# Nanobody replacements against a cupin domain

A methionine on a helix, with charged strands and loops nearby, marked the site on the target, a cupin domain-containing protein from Alphaproteobacteria. Nothing was measured in a lab: every structure and outcome was a computed prediction.

Target sequence: MTVRRIVAANRDGRSTVISDDTGLSNAFAHVPGFDPVLVWQTHTAHGIHPATSPVTGQSVVPSIGGTSMFVVTFPPDSVMTAPEFNPQAAGAEYGERLPGLAELFEAENPGMHTSHTVDYDIVIDGELWCELDDGEVHLKVGDVLIQHGTRHAWRNRGDKPATVMFVLLGIPPG

Starting nanobody: QVQLVESGGGLVQAGGSLRLSCAASGSPISLKPIGWYRQAPGKQRELVAAIATGGQINYADSVKGRFTLSRDNAKNTVYLQMNSLKPEDTAVYYCNVLGTFQYWGQGTQVTVSS

A model of the two together, with the target as the first chain:
Amino acid sequence: MTVRRIVAANRDGRSTVISDDTGLSNAFAHVPGFDPVLVWQTHTAHGIHPATSPVTGQSVVPSIGGTSMFVVTFPPDSVMTAPEFNPQAAGAEYGERLPGLAELFEAENPGMHTSHTVDYDIVIDGELWCELDDGEVHLKVGDVLIQHGTRHAWRNRGDKPATVMFVLLGIPPG
Amino acid sequence: QVQLVESGGGLVQAGGSLRLSCAASGSPISLKPIGWYRQAPGKQRELVAAIATGGQINYADSVKGRFTLSRDNAKNTVYLQMNSLKPEDTAVYYCNVLGTFQYWGQGTQVTVSS
């Protein structure tokens, strides 16, 4: 699933479309079907004004008070059971394509990660499972999961792709 | 903090059988995609058999029909039943959660004598 991104902003006091980009994708080579698109970021230093680019820093994890918006397609977990799947190459690709987030993934517990964010997670196609420390949550289209800095992993038990929109909110240290 | 411990290896004659166990603690094994890997001396580590979270199982061509993977949620354990063993199955066997940045334990040695 590719993403169309339309940005509206004020230009000379008028609401206007300032960009309209189609075919946004960040498809992984070493995890077939995985496509984690960072759609947009906000930062408190910009106030209401849009950044000149969708990524306002080096990390896809938001700064304090900022946000990161993703549309992510997850392939079935069975892609990792293929003999040609290369965990080392997949890990390097995470670091290249998802800087800041990749560093939060646990080496000894693949898939498990924790960010200091509040996350709004909405399934827009297919179905997906969120593994927590205490069990799991099955999410179908239209289901909303709100995460308060929770350790988790995304699991696709099905045989079809799932697409989820994430909005991560950067929270001050507590 | 899932911890996985391999066991059940040993010395067996060609044509024999062994059952390897991958016992998990700290988290339910049913929530994780699990694979068995092996590494023979001087060779790269290779995937032997794997079970996805949805229960889909895949085997390497070299072991199809001889090895059977199963998951026992009550015992929090994944088993690899190895039948019709050949000398080329000699290796250290490791179980692991499938994914990126895999961590490797000590493994369990399987030695198949002719």

Numbering ran sequentially along each chain, without an antibody scheme. Initially, the binder's CDR1 loop met target Met80 and Glu131, CDR2 covered target Asp77, Thr81 and Arg157, and CDR3 reached target Tyr94, Glu108 and Pro110. Each trial altered the binder and was compared with the parent sequence, the best design up to then.

## Trial 1: Leu31 to Ile, Gly99 to Lys

Leu31 to Ile with Gly99 to Lys produced far looser predicted binding than the parent sequence. Leu31 had rested against target Glu131, Gly135 and Glu136, while Gly99 grazed target Met80, Phe85, Pro87 and Pro110. Lysine may have suited those nonpolar surroundings poorly, but no reliable pose emerged and neither replacement was isolated.

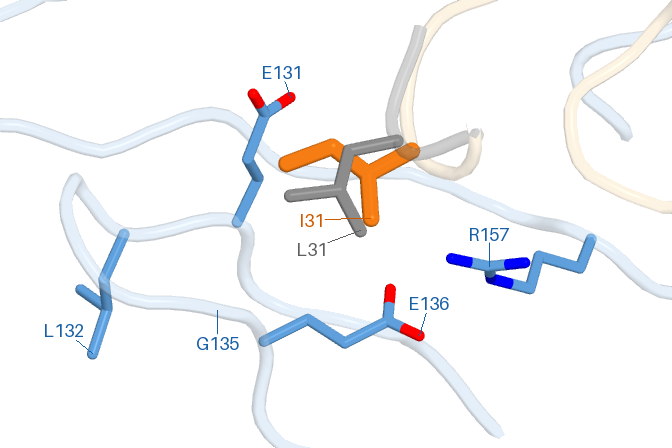
Leu31 to Ile overlaid on the parent pose, with the old side chain gray, the new one orange, and target residues including Glu131 and Glu136 blue. Each close-up shows one of several predicted models, with close polar atoms joined by dashes; the discussion ignores those that don't recur across predictions.

## Trial 2: Ser30 to Asp, Ala52 to Met

For predicted binding, Ser30 to Asp with Ala52 to Met was severely detrimental. Ser30 had only brushed target Arg157, whereas Ala52 sat against target Asp77 and Ser78. Methionine perhaps crowded that helix, although the variant could not be placed with confidence and the aspartate might also have mattered.

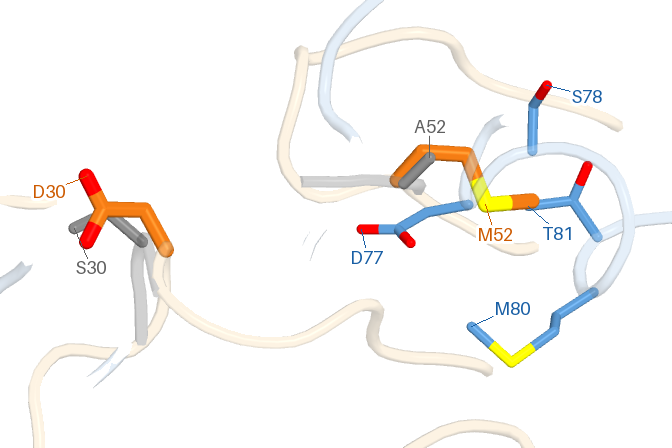
Ala52 to Met and Ser30 to Asp overlaid on the parent pose, with target Asp77, Ser78, Met80 and Thr81.

## Trial 3: Leu31 to Arg

With Leu31 to Arg, modelled binding appeared diminished. Arginine kept leucine's contacts with target Glu131, Gly135 and Glu136 and added a salt bridge to Glu136, but came near target Arg157. Repulsion between the positive charges may have outweighed that gain.

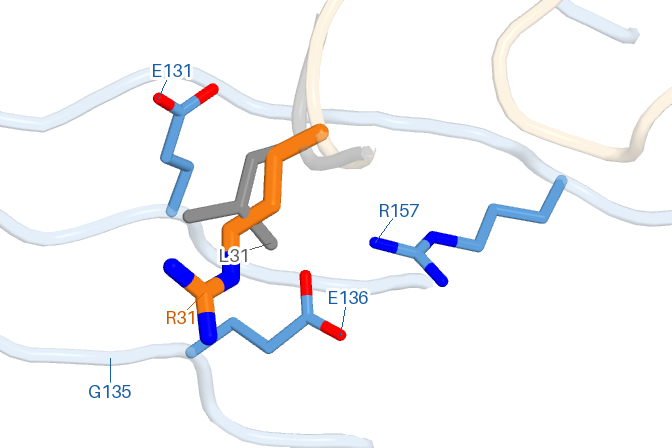
Leu31 to Arg beside target Glu131, Gly135, Glu136 and Arg157.

## Trial 4: Pro33 to Thr, Tyr103 to Lys

When Pro33 to Thr and Tyr103 to Lys were introduced, the computed verdict for binding was improvement. In CDR1, threonine retained proline's contact with target Met80. In CDR3, lysine lay against target Glu108 as tyrosine had and added a salt bridge, while binder Leu98 lost its contact with target Thr81. The charge pairing was a plausible cause, though its effect was not isolated. Both replacements entered the parent sequence.

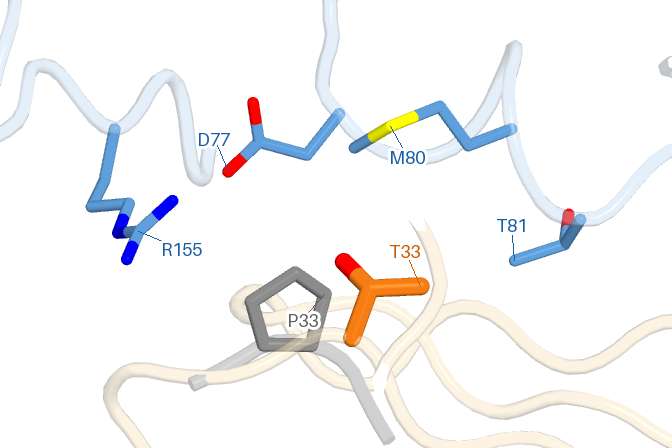
Pro33 to Thr with target Asp77, Met80, Thr81 and Arg155.

## Trial 5: Ser27 to Arg, Gly54 to Pro

Predicted affinity for Ser27 to Arg with Gly54 to Pro was heavily compromised. Ser27 had lightly touched target Glu131, and Gly54 target Arg157. Rigid proline might have distorted CDR2, but without a dependable pose the contacts could not explain the result.

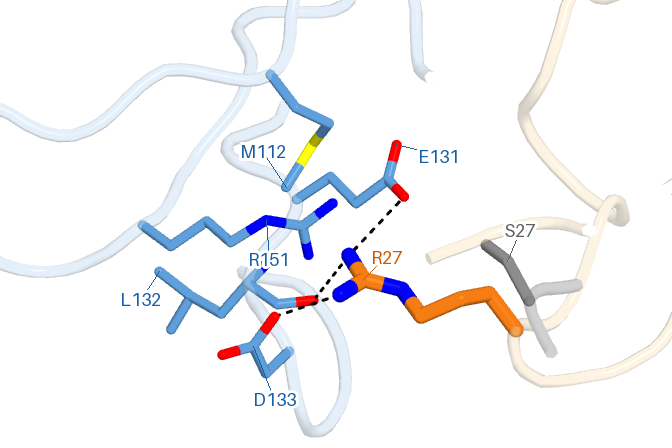
Ser27 to Arg with target Met112, Glu131 and Asp133.

## Trial 6: Gly54 to Asp, Lys103 to His

Gly54 to Asp with Lys103 to His produced much looser modelled binding, and the pose was uncertain. Mostly neutral histidine would be unlikely to preserve lysine's salt bridge to target Glu108. Aspartate offered a complementary charge near target Arg157 but sacrificed glycine's flexibility. Either replacement could have been responsible.

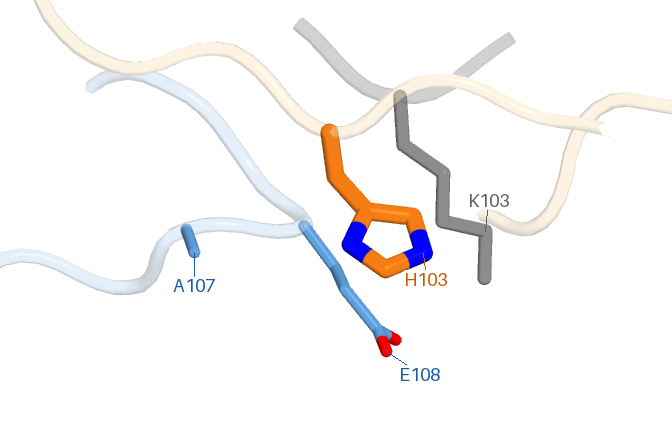
Lys103 to His with target Ala107 and Glu108.

## Trial 7: Val97 to Leu

For predicted binding, Val97 to Leu was beneficial. Both side chains, at the base of CDR3, lay against target Pro110, and the longer leucine probably fitted that nonpolar ring better. Elsewhere, the backbone of binder Thr53 regained a hydrogen bond to target Arg157 seen in the starting design, while binder Arg71 brought a like charge near that arginine. Leu97 joined the parent sequence.

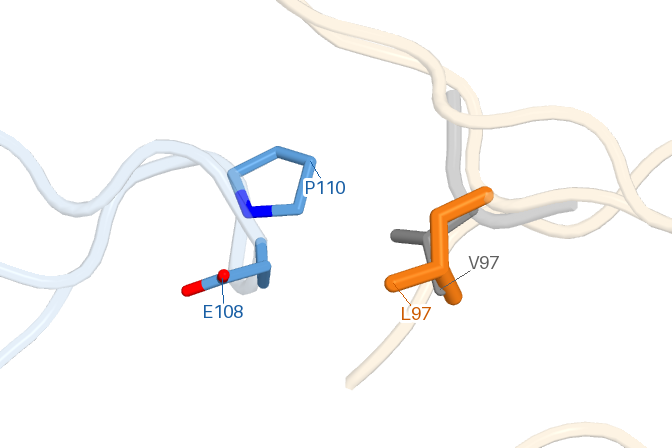
Val97 to Leu beside target Glu108 and Pro110.

## Trial 8: Leu98 to Tyr

With Leu98 to Tyr, computed binding appeared greatly diminished. Leucine had only skimmed target Met80, Phe85 and Pro110. Tyrosine pressed against target Met80, Thr81 and Phe85 and hydrogen-bonded to the backbone of Met80 and Ala82. Binder Asn58 and Phe101 also gained contacts.

However, binder Thr100 lost its packing against target Ala90 and Gly91, and binder Val2 its backbone hydrogen bond to target Asn109. The bulky ring may have made local contacts at the cost of unseating CDR3.

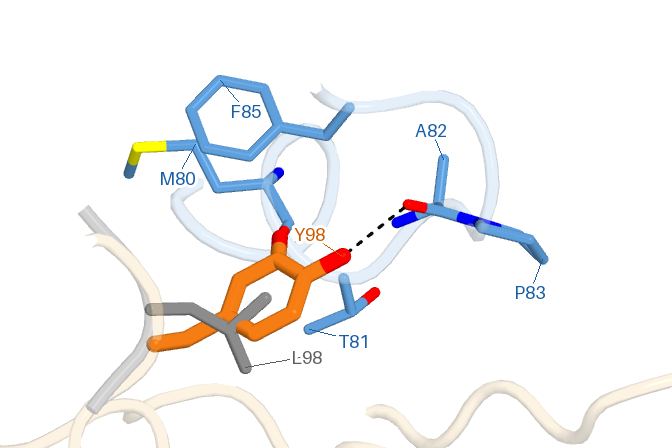
Leu98 to Tyr beside target Met80, Thr81, Ala82 and Phe85.

## Trial 9: Gly54 to Leu

When Gly54 to Leu was introduced, the predicted verdict for binding was severe impairment, with no trustworthy pose. Glycine's contact with target Arg157 had been marginal, so CDR2 probably needed its small size or backbone freedom. This also fitted the paired trials involving proline and aspartate.

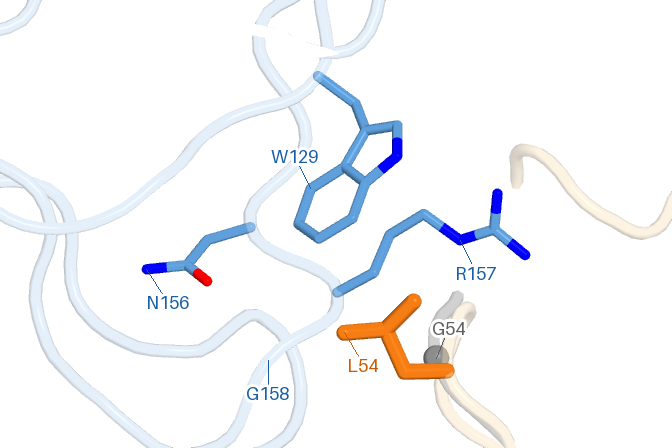
Gly54 to Leu overlaid on the parent pose, near target Trp129, Asn156, Arg157 and Gly158.

## Trial 10: Thr53 to Arg, Leu98 to Ala

Expected affinity for Thr53 to Arg with Leu98 to Ala was compromised, and the binder adopted a different pose. Thr53 had hydrogen-bonded to target Asp77 and Arg157, whereas arginine merely grazed target Ala92 and Glu96. Position 98 moved from near target Met80 onto target Glu96 and Arg97. Losing threonine's short-range bonds may have released CDR2, but the alanine's share remained unknown.

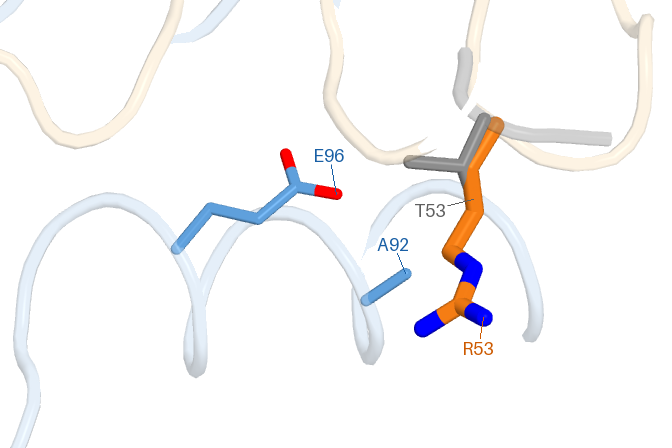
Thr53 to Arg near target Ala92 and Glu96, with the parent binder overlaid on the variant's pose.

## Trial 11: Ala52 to Glu

Ala52 to Glu produced far looser predicted binding than the parent sequence. The binder relocated, and glutamate hydrogen-bonded to target Ser19 and Ser53, near the like-charged target Asp21. Alanine's original place against target Asp77 and Ser78 probably lacked room for a long side chain, consistent with the methionine trial, and Asp77 may also have repelled the acid.

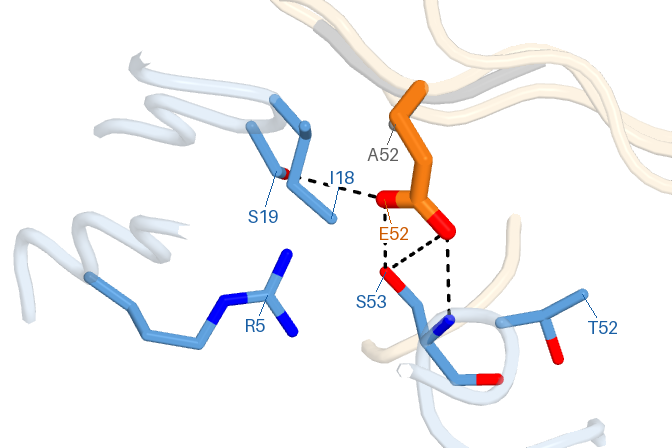
Ala52 to Glu near target Ser19 and Ser53, with the parent binder overlaid on the variant's pose.

## Trial 12: Ser30 to Phe, Lys32 to Tyr

For modelled binding, Ser30 to Phe with Lys32 to Tyr was strongly detrimental, leaving no credible pose. Ser30 had scarcely reached target Arg157, but Lys32 had formed a salt bridge with target Glu131. The lost charge, the added aromatic bulk in CDR1, or both could have mattered.

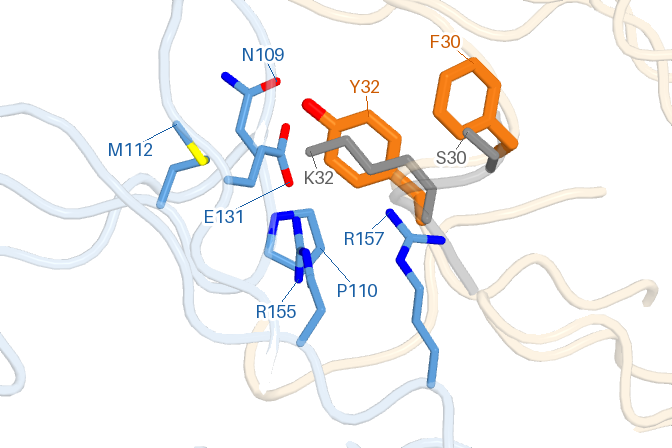
Lys32 to Tyr and Ser30 to Phe with target Glu131, Arg155 and Arg157.

## Trial 13: Gln56 to Lys, Leu97 to Val

With Gln56 to Lys and Leu97 to Val, predicted binding appeared diminished. In CDR2, lysine stayed against target Ser78 but lost glutamine's hydrogen bonds to target Asp159 and the backbone of Arg157 and Gly158. Valine still met target Pro110. Binder Gln1 and Phe101 gained contacts, while binder Thr53 lost its bond to target Arg157. Undoing the favorable Leu97 probably contributed, so lysine's own cost was unclear.

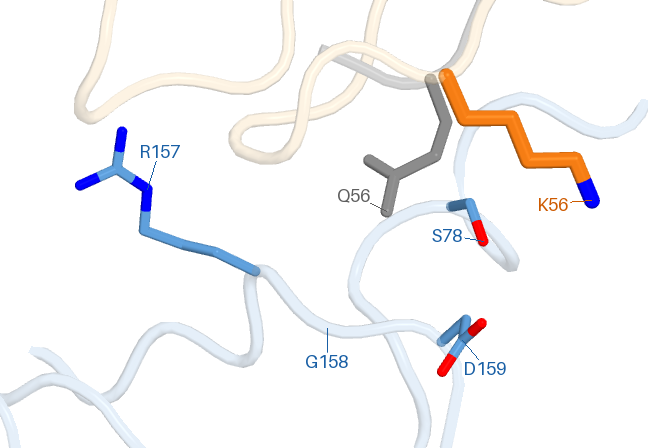
Gln56 to Lys with target Ser78, Arg157, Gly158 and Asp159.

## Trial 14: Asn58 to Leu

When Asn58 to Leu was introduced, the computed verdict for binding was major impairment. Leucine touched target Thr81 and Pro83 but could not reproduce asparagine's hydrogen bond to the Thr81 backbone. Binder Ala52 also lost contact with target Asp77, suggesting that the bond had helped align CDR2 along the helix.

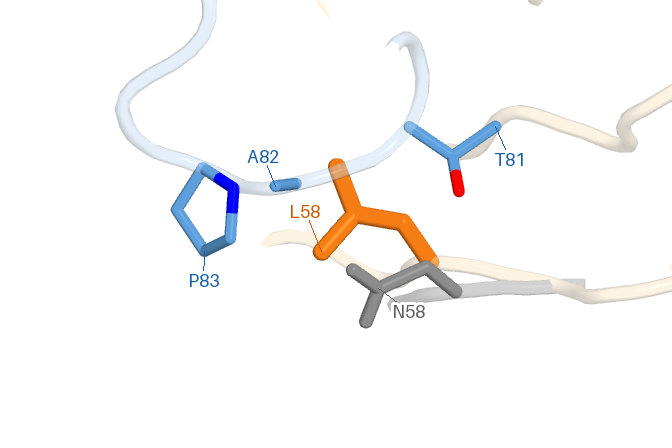
Asn58 to Leu beside target Thr81, Ala82 and Pro83.

## Trial 15: Lys32 to Asn

Predicted affinity for Lys32 to Asn was compromised. Asparagine only brushed target Arg155, removing a like-charge pairing there but also the salt bridge to target Glu131. Binder Ser27, Leu31 and Thr53 lost interactions with target Glu131, Glu136 and Arg157, respectively. The bridge seemed to be worth more than the repulsion cost.

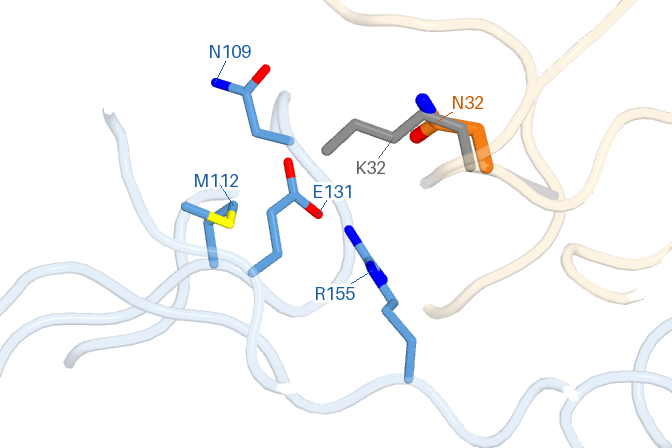
Lys32 to Asn with target Asn109, Met112, Glu131 and Arg155.

## The resulting design

The best design carried Pro33 to Thr, Val97 to Leu and Tyr103 to Lys. It was predicted to bind better than the start, with a confidently modelled interface.

Final nanobody: QVQLVESGGGLVQAGGSLRLSCAASGSPISLKTIGWYRQAPGKQRELVAAIATGGQINYADSVKGRFTLSRDNAKNTVYLQMNSLKPEDTAVYYCNLLGTFQKWGQGTQVTVSS

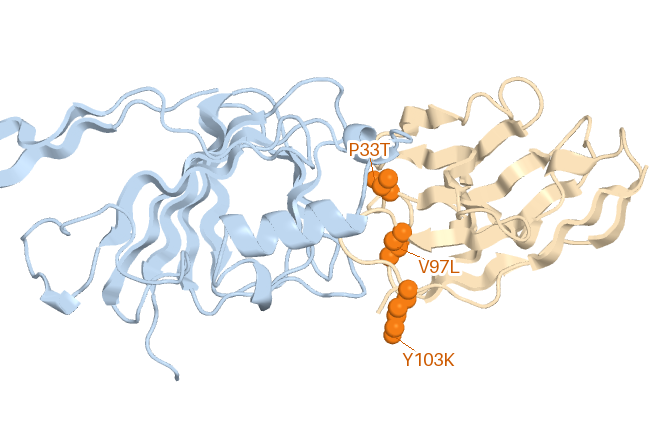
The whole final complex, with the target pale blue, the binder pale orange, and its Thr33, Leu97 and Lys103 side chains as orange spheres.

## What the predictions favored

In CDR2, the predictions favored small residues and short-range hydrogen bonds: Ala52 against target Asp77 and Ser78, glycine at 54, and Asn58 bonded to the backbone of target Thr81. Binder Thr53 and Gln56 added polar links around target Arg157, though neither was tested alone.

On either side, they favored positive charges facing target glutamates: Lys32 at target Glu131 and, less certainly, Lys103 at target Glu108, which arrived together with Thr33 against target Met80. Leucine was preferred to valine at binder position 97, over target Pro110, and to arginine at 31.

The replacements to avoid were long side chains at 52 and 54, tyrosine at 98, and loss of the amide at 58 or the charge at 32. Extra local contacts did not rescue predicted binding when established hydrogen bonds were lost.